# Designing an antibody against a bacterial DUF6883 domain-containing protein

Target: MKLPNPDNTVVERDKLVSYLLNAAHPDNGGKARFFQGLGFQRDRWETLATALRKLAREAAVMQSLESPHGQKYVIVGEIESPSGRVAMVQTIWIVERGADMPRLVTAYPYEE

Starting antibody Fv: VH: EVQLVESGGGLVQPGGSLRLSCAASGFSFSNYLMVWVRQAPGKGLEWVAFIWPGDGDKYYADTMKGRFTISRDNSKNTLYLQMNSLRAEDTAVYYCTRLNLPTALADVWGQGTLVTVSS VL: DIQMTQSPSSLSASVGDRVTITCSASSSVDYVYWYQQKPGKSPKPWIYRTSNLASGVPSRFSGSGSGTDFTLTISSLQPEDFATYYCQHVSIDAVTFGQGTKVEIK

Structure prediction before any mutation:
Amino acid sequence: MKLPNPDNTVVERDKLVSYLLNAAHPDNGGKARFFQGLGFQRDRWETLATALRKLAREAAVMQSLESPHGQKYVIVGEIESPSGRVAMVQTIWIVERGADMPRLVTAYPYEE
Amino acid sequence: EVQLVESGGGLVQPGGSLRLSCAASGFSFSNYLMVWVRQAPGKGLEWVAFIWPGDGDKYYADTMKGRFTISRDNSKNTLYLQMNSLRAEDTAVYYCTRLNLPTALADVWGQGTLVTVSS
Amino acid sequence: DIQMTQSPSSLSASVGDRVTITCSASSSVDYVYWYQQKPGKSPKPWIYRTSNLASGVPSRFSGSGSGTDFTLTISSLQPEDFATYYCQHVSIDAVTFGQGTKVEIK
Repeated sequence: MKLPNPDNTVVERDKLVSYLLNAAHPDNGGKARFFQGLGFQRDRWETLATALRKLAREAAVMQSLESPHGQKYVIVGEIESPSGRVAMVQTIWIVERGADMPRLVTAYPYEE
Repeated sequence: EVQLVESGGGLVQPGGSLRLSCAASGFSFSNYLMVWVRQAPGKGLEWVAFIWPGDGDKYYADTMKGRFTISRDNSKNTLYLQMNSLRAEDTAVYYCTRLNLPTALADVWGQGTLVTVSS
Repeated sequence: DIQMTQSPSSLSASVGDRVTITCSASSSVDYVYWYQQKPGKSPKPWIYRTSNLASGVPSRFSGSGSGTDFTLTISSLQPEDFATYYCQHVSIDAVTFGQGTKVEIK
């Protein structure tokens, strides 16, 4: 099972710059440390966006949850990083009712 | 070791308020959907509320809307339930649980904290 | 919202019996989850995504079903299986439990 519309995912700049790559965000929970330890940088946020969009395009959906207002998808898989290391990442995507493009909600290290 | 520990329960009069806390340890709290579930004495499990990771979207059972507020503080690894306008039917053990999103399983539960609403 | 109805509300059976608990959803769902709860204890994860056993669950337990009708089966009931079993559905915006099925060992 694949994410619907997988070639047209949205990764918002503010999600990366203000949250995932921002250690000072109160809800960050170590996500910035994780991604920056792989070589992703806040001032080059597009590199992480590209890696997350590639993951969403290529990997299978592991879990989906729905409601009348939209659907959320859990995708787990490997991303390549600027450091050359490969890491397992869990991502959550949403397609809101009336929207056709999946949008990134969050991403973090996958823990089994 | 992964743990959830609820606190803040007690005896309260009808119309009163309580704030429940759930302290999380041993896992990356900010990555989990966190859930409150209650169980009245001799009754079944009843979902109260949950809060999504990432976007922080909050959802409540219909009977709790307007009276209860779920929140989380990821810097303190703590989940909260603010309960206002308490009624006798809110008497229950309140459990905290985390939902493992890849499986959608509530895989770890706290011991529960008892709330008694009585005059 | 989805409602989950369990049957029976309670049952009593002998050690070694095959026990089946049913869970009916008010409309079609992809997956059902099961939890075991013993008196005075927190619920334990039991079965996820309809048929997968949670960690530590004995192989005498199985789950099956699709659409609106789901079952939990114990192939050979043991004394430690005395508990209440809850089925559950989860969506983006809600969690729904069945009312529970109490299993008593005769």

The site spans the target's strands, including Q63, L65, K72 and Y108, plus nearby loops and helices. Binder residues carry H: (heavy) or L: (light), and target residues have no prefix. Numbering is sequential along each chain.

All structures and outcomes here are model predictions, not measurements. Each candidate is built from and compared with the parent, the best design so far. Replacements come in groups, so explanations are inferences.

## Candidate 1

Problem: H:P102 lies against M62 and Q90, its backbone hydrogen-bonding to Q63. L:R49 bonds to Q63 and the M62 backbone, and L:V90 grazes L65. What follows from H:P102→T, L:R49→A and L:V90→M?

Solution: The candidate ranks far lower and cannot be placed reliably. Alanine cannot supply arginine's hydrogen bonds, which may contribute.

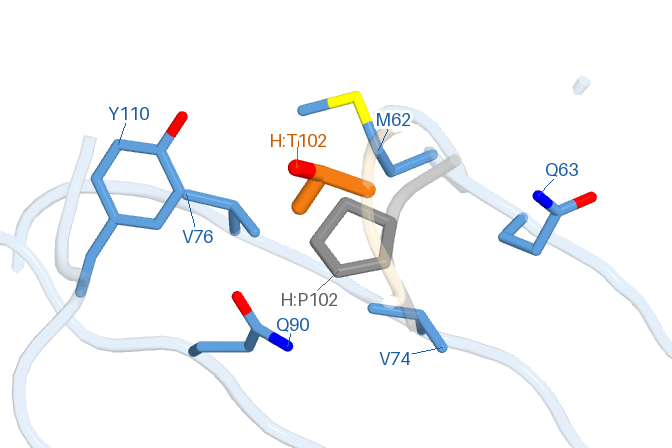
H:P102→T near M62, Q63 and Q90, with the old side chain gray, the new one orange and target residues blue. Here and below, any dashes link polar atoms that lie close in one sampled model; the description keeps to bonds found in a majority of the models.

## Candidate 2

Problem: H:S30 hydrogen-bonds to K31, H:G54 skims Y19, V105 and T106, and L:Y31 brushes Q63. How do H:S30→G, H:G54→Q and L:Y31→F fare?

Solution: They underperform in silico. H:Q54 meets Y19, K31 and T106, but the serine's bond is gone and H:D55 loses K72 and V105. The added bulk may displace that loop.

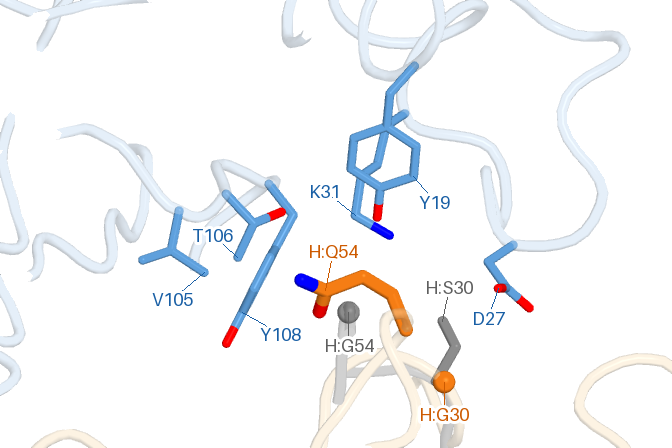
H:G54→Q and H:S30→G near Y19, K31 and T106, with the old binder overlaid on the new pose.

## Candidate 3

Problem: H:G54 has no side chain, H:T103 bonds to Q63 through its backbone, and L:I92 rests on L65–S67, Q71 and K72. What about H:G54→W, H:T103→H and L:I92→L?

Solution: This set ranks lower. Position 103 keeps its bond, L:L92 trades Q71 for G70, and H:W54 covers V105 and T106. However, H:S30 loses K31, H:D55 loses V105 and H:D57 loses K72, perhaps through crowding by tryptophan.

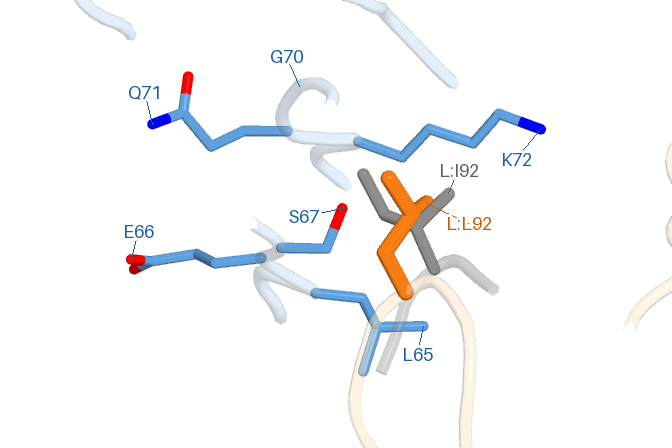
L:I92→L beside L65–S67 and G70–K72.

## Candidate 4

Problem: H:W52 leans on L65 and K72, H:P102 on M62 and Q90, and L:I92 on L65–S67. What do H:W52→F, H:P102→R and L:I92→T do?

Solution: The predicted loss is large, with no dependable pose. A smaller ring and a polar threonine may leave L65 poorly covered.

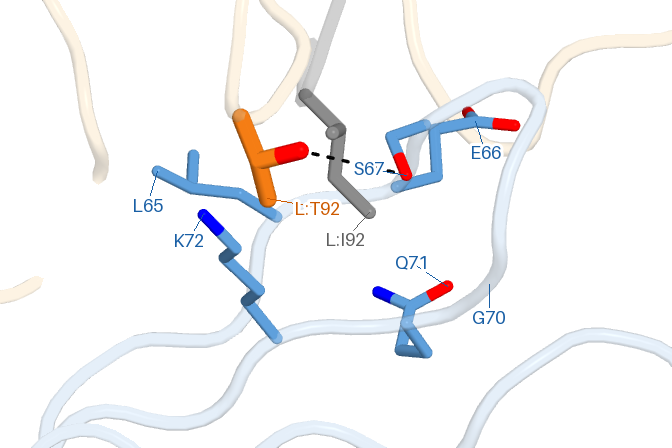
L:I92→T beside L65–S67 and K72.

## Candidate 5

Problem: H:P102 and H:T103 make backbone bonds to Q63, while L:V95 has no lasting contact. How do H:P102→R, H:T103→S and L:V95→I compare?

Solution: The candidate is less likely to bind, by the model. Both backbone bonds survive, and H:R102 adds packing on V76 and Y110 and hydrogen bonds to Q90 and the E111 backbone. These contacts do not explain the decline.

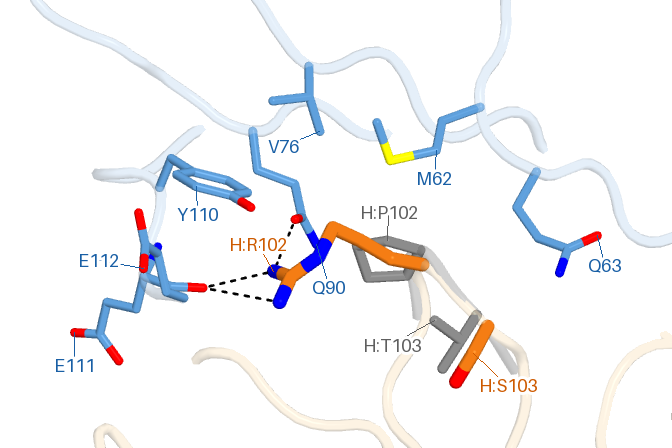
H:P102→R and H:T103→S near Q63, Q90, Y110 and E111.

## Candidate 6

Problem: H:D55 forms a salt bridge with K72 and touches V105. L:V90 and L:S91 graze L65, the latter also E66. What happens with H:D55→I, L:V90→L and L:S91→I?

Solution: The ranking falls steeply, and the pose is uncertain. Isoleucine cannot pair with lysine's charge, one plausible cause.

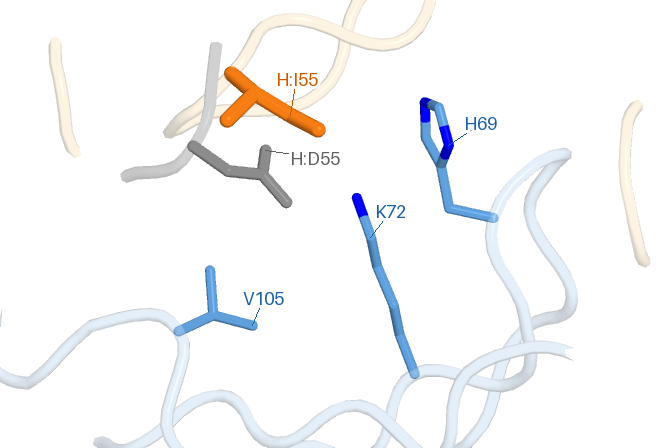
H:D55→I near K72 and V105.

## Candidate 7

Problem: H:P102 contacts M62, Q63 and Q90, H:A104 touches Q63, and L:I92 lies along L65–S67, Q71 and K72. Where do H:P102→S, H:A104→L and L:I92→V rank?

Solution: Higher, and all three pass into the new parent. H:S102 gives up proline's packing but keeps the Q63 backbone bond, which H:T103 loses. H:L104 extends to L65, and L:V92 releases Q71 while keeping its backbone bond with E66. Better nonpolar cover of L65 may help, as may the loss of a like-charge approach between L:D30 and E66.

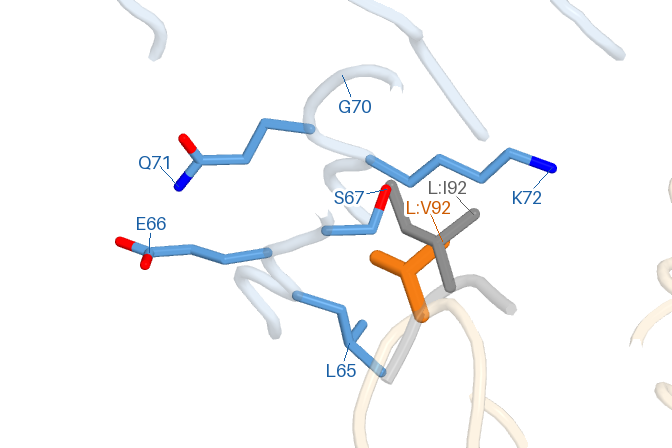
L:I92→V beside L65–S67, Q71 and K72.

## Candidate 8

Problem: H:Y32 brushes E111, H:D55 pairs with K72, and L:Y33 now only grazes Q63. What is the effect of H:Y32→K, H:D55→A and L:Y33→N?

Solution: They are predicted to be very harmful, leaving no trustworthy pose. Removing the acid again may matter, though two aromatic rings go with it.

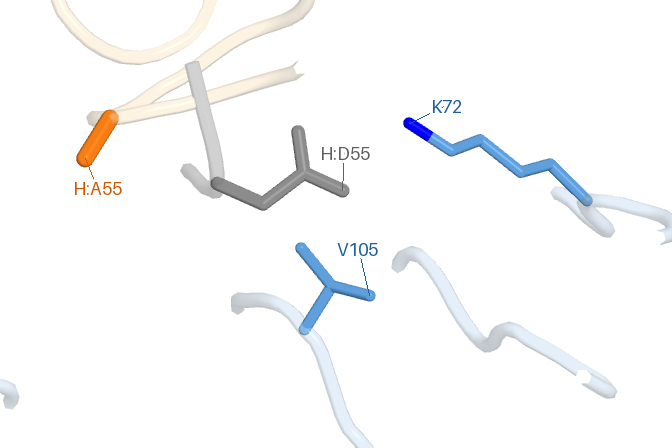
H:D55→A near K72 and V105, with the variant overlaid on the parent's pose.

## Candidate 9

Problem: H:N31 hydrogen-bonds to K31 and, through its backbone, to Y108. L:R49 bonds to Q63, and L:V92 lines L65–S67. How do H:N31→M, L:R49→Y and L:V92→L perform?

Solution: The candidate ranks below the parent. L:Y49 still bonds to Q63 and L:L92 adds Q71. H:M31 keeps Y108 and gains P109 but forfeits the K31 bond, suggesting that a polar side chain suits this spot.

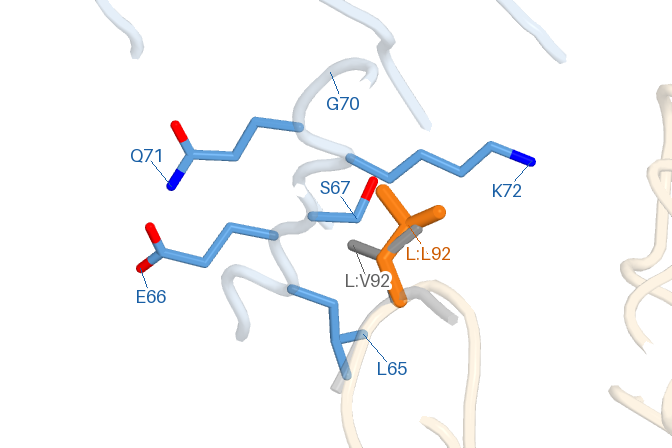
L:V92→L beside L65–S67, Q71 and K72.

## Candidate 10

Problem: H:S30 hydrogen-bonds to K31, H:T103 skims Q63, and H:A106 has no regular target contact. What comes of H:S30→D, H:T103→S and H:A106→L?

Solution: A predicted gain, and all three are carried forward. H:D30 forms a salt bridge with K31, while the other two add no contacts. Charge pairing is the likeliest reason, though it is not tested alone.

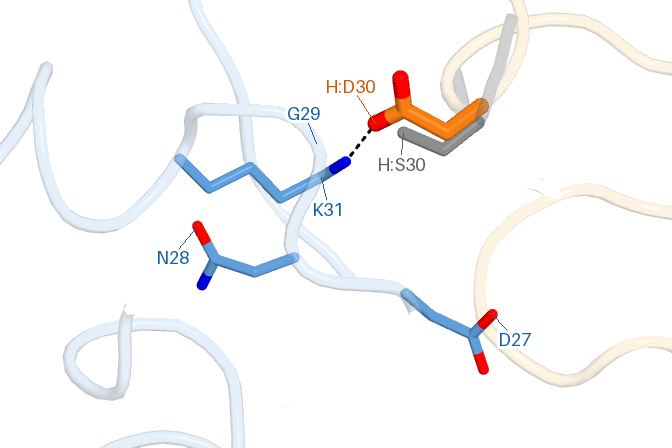
H:S30→D near K31 and the D27–G29 loop.

## Candidate 11

Problem: H:S102 bonds to Q63 through its backbone, H:S103 grazes it, and H:L104 rests on Q63 and L65. What do H:S102→L, H:S103→R and H:L104→E bring?

Solution: The candidate badly underperforms in silico and finds no convincing pose. A charge beside nonpolar L65 may be costly, as may the extra bulk.

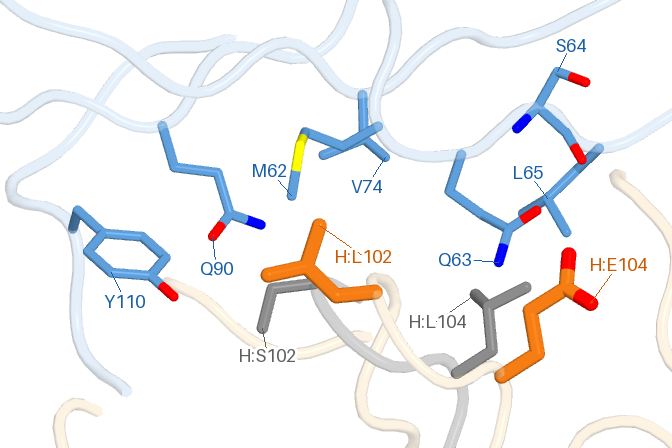
H:S102→L and H:L104→E near M62, Q63 and L65.

## Candidate 12

Problem: H:D55 and H:D57 both pair with K72, H:D55 also touches V105, and L:V95 makes no steady contact. How do H:D55→E, H:D57→E and L:V95→I fare?

Solution: They outperform the parent in silico and are all kept. H:E55 now bridges to K15 and R103 while retaining V105, H:E57 holds K72, and L:I95 stays clear. Glutamate's extra methylene seems to let the acids serve separate positive partners.

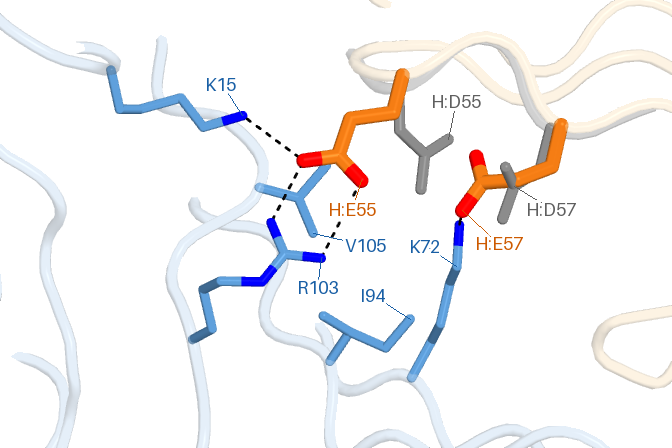
H:D55→E and H:D57→E among K15, K72, R103 and V105.

## Candidate 13

Problem: H:S28 brushes E111, H:G54 skims V105 and T106, and L:V90 grazes L65. What results from H:S28→L, H:G54→T and L:V90→G?

Solution: The ranking drops sharply, with no reliable pose. Such light contacts explain little, but positions 54 and 90 may help shape their loops.

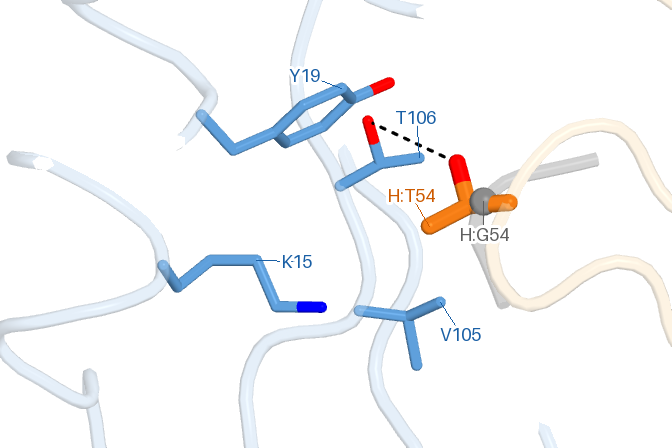
H:G54→T near Y19, V105 and T106.

## Candidate 14

Problem: H:D30 pairs with K31, H:L104 covers Q63 and L65, and L:R49 bonds to Q63. What about H:D30→F, H:L104→I and L:R49→K?

Solution: Binding is much less likely, by the model. H:I104 keeps both contacts, but H:F30 merely lies against G29 and K31, and L:K49 hardly reaches Q63. H:E55 also loses V105, and L:D93 loses S67. The two missing polar bonds probably contribute.

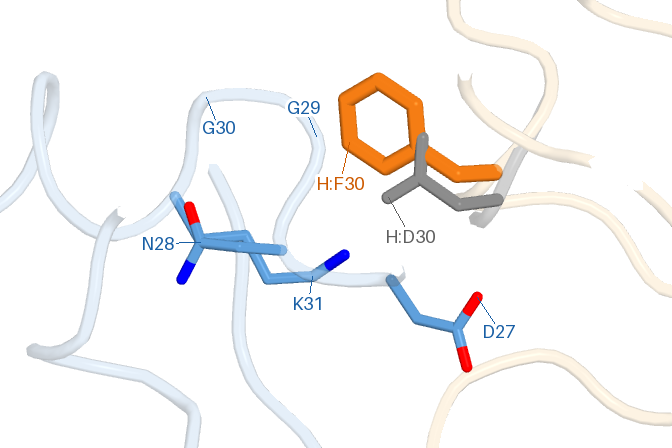
H:D30→F beside G29 and K31.

## Candidate 15

Problem: H:D30 pairs with K31, H:G54 skims V105 and T106, and H:E55 bridges K15 and R103. Where do H:D30→L, H:G54→E and H:E55→D rank?

Solution: Far lower. H:E54 takes over K15 and bonds to Y19 and T106, but H:D55 only grazes K72, H:L30 rests on D27 and G29, and H:L101 leaves I92. The new bonds apparently cannot make up for those lost.

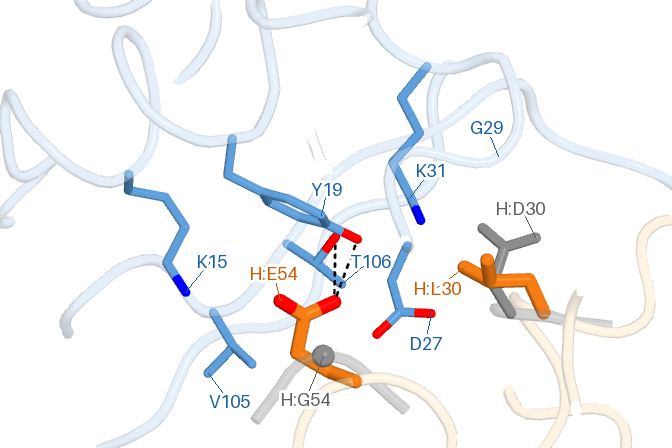
H:G54→E and H:D30→L near K15, Y19, D27 and K31.

## Candidate 16

Problem: H:E55 bridges K15 and R103, H:S103 brushes Q63, and H:L104 covers Q63 and L65. How do H:E55→Q, H:S103→N and H:L104→K perform?

Solution: They give a large predicted loss. H:Q55 manages only a hydrogen bond to K15. H:K104 keeps its packing and bonds to the S64 backbone, but L:R49 loses Q63. Glutamine is about glutamate's length, so charge probably matters at 55.

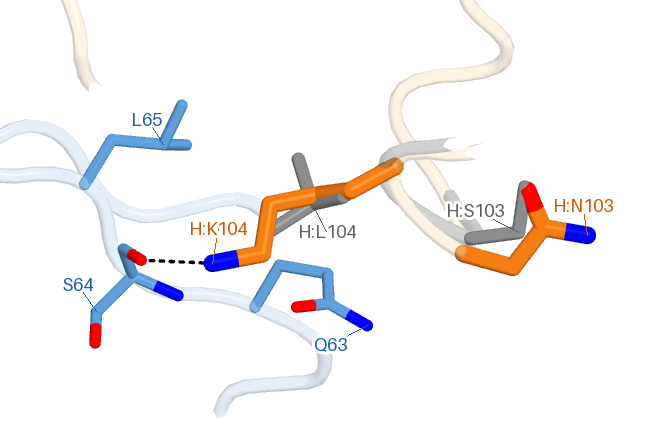
H:L104→K and H:S103→N beside Q63, S64 and L65.

## Candidate 17

Problem: H:D30 pairs with K31, H:E55 with K15 and R103, and L:V92 lines L65–S67. What happens with H:D30→R, H:E55→D and L:V92→F?

Solution: The candidate ranks much lower. The pose shifts: H:R30 pairs with E111, H:D55 with K31, and L:F92 reaches the target's I92, while H:N31 loses K31 and Y108. Repulsion between arginine and K31 may drive the move, as may the bulky ring.

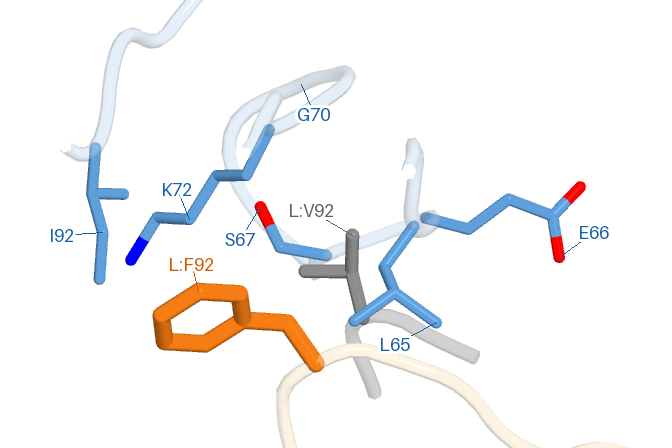
L:V92→F near L65, K72 and the target's I92.

## Candidate 18

Problem: H:G54 skims V105 and T106, H:S102 makes a backbone bond to Q63, and H:L104 covers Q63 and L65. What do H:G54→P, H:S102→N and H:L104→Y do?

Solution: They are predicted to be strongly harmful, and the model settles on no clear pose. Proline may distort its loop, and tyrosine may be too large.

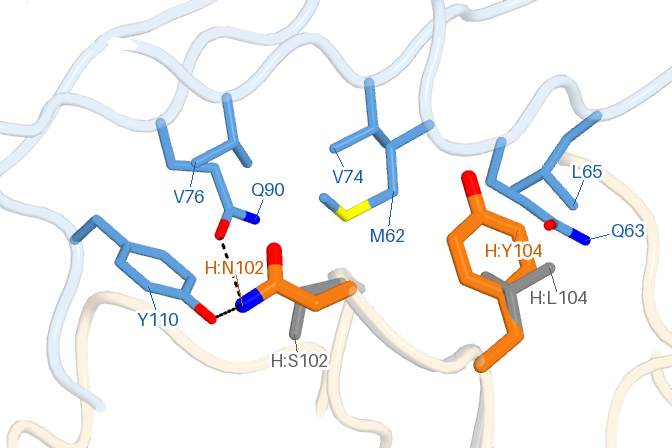
H:S102→N and H:L104→Y near M62, Q63, L65 and Q90.

## The overall best design

Candidate 12, which includes the replacements from candidates 7 and 10, ranks far above the start and has a confidently predicted interface.

Final sequence: VH: EVQLVESGGGLVQPGGSLRLSCAASGFSFDNYLMVWVRQAPGKGLEWVAFIWPGEGEKYYADTMKGRFTISRDNSKNTLYLQMNSLRAEDTAVYYCTRLNLSSLLLDVWGQGTLVTVSS VL: DIQMTQSPSSLSASVGDRVTITCSASSSVDYVYWYQQKPGKSPKPWIYRTSNLASGVPSRFSGSGSGTDFTLTISSLQPEDFATYYCQHVSVDAITFGQGTKVEIK

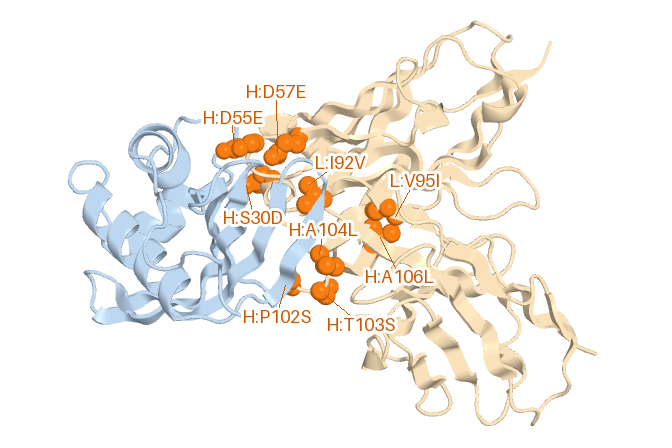
The final complex, with the target pale blue, the binder pale orange and side chains that differ from the start as orange spheres.

## What this target wants

The predictions favor acids facing the target's positive residues: aspartate at H:30 for K31, glutamate at H:55 for K15 and R103, and glutamate at H:57 for K72. They also favor nonpolar cover of L65 by H:W52, H:L104 and a compact L:V92, with H:L101 against I92.

Hydrogen bonds complete the modelled interface. H:N31 holds K31 and Y108, framework H:N74 holds D27, and L:R49 and the backbone of a small H:S102 hold Q63.

Although no replacement is tested alone, the predictions argue against removing the acid at H:30 or H:55, placing a charge at H:104, enlarging L:92, or replacing H:G54 or L:V90. New contacts are no guarantee of a predicted gain, especially when they come at the cost of established salt bridges.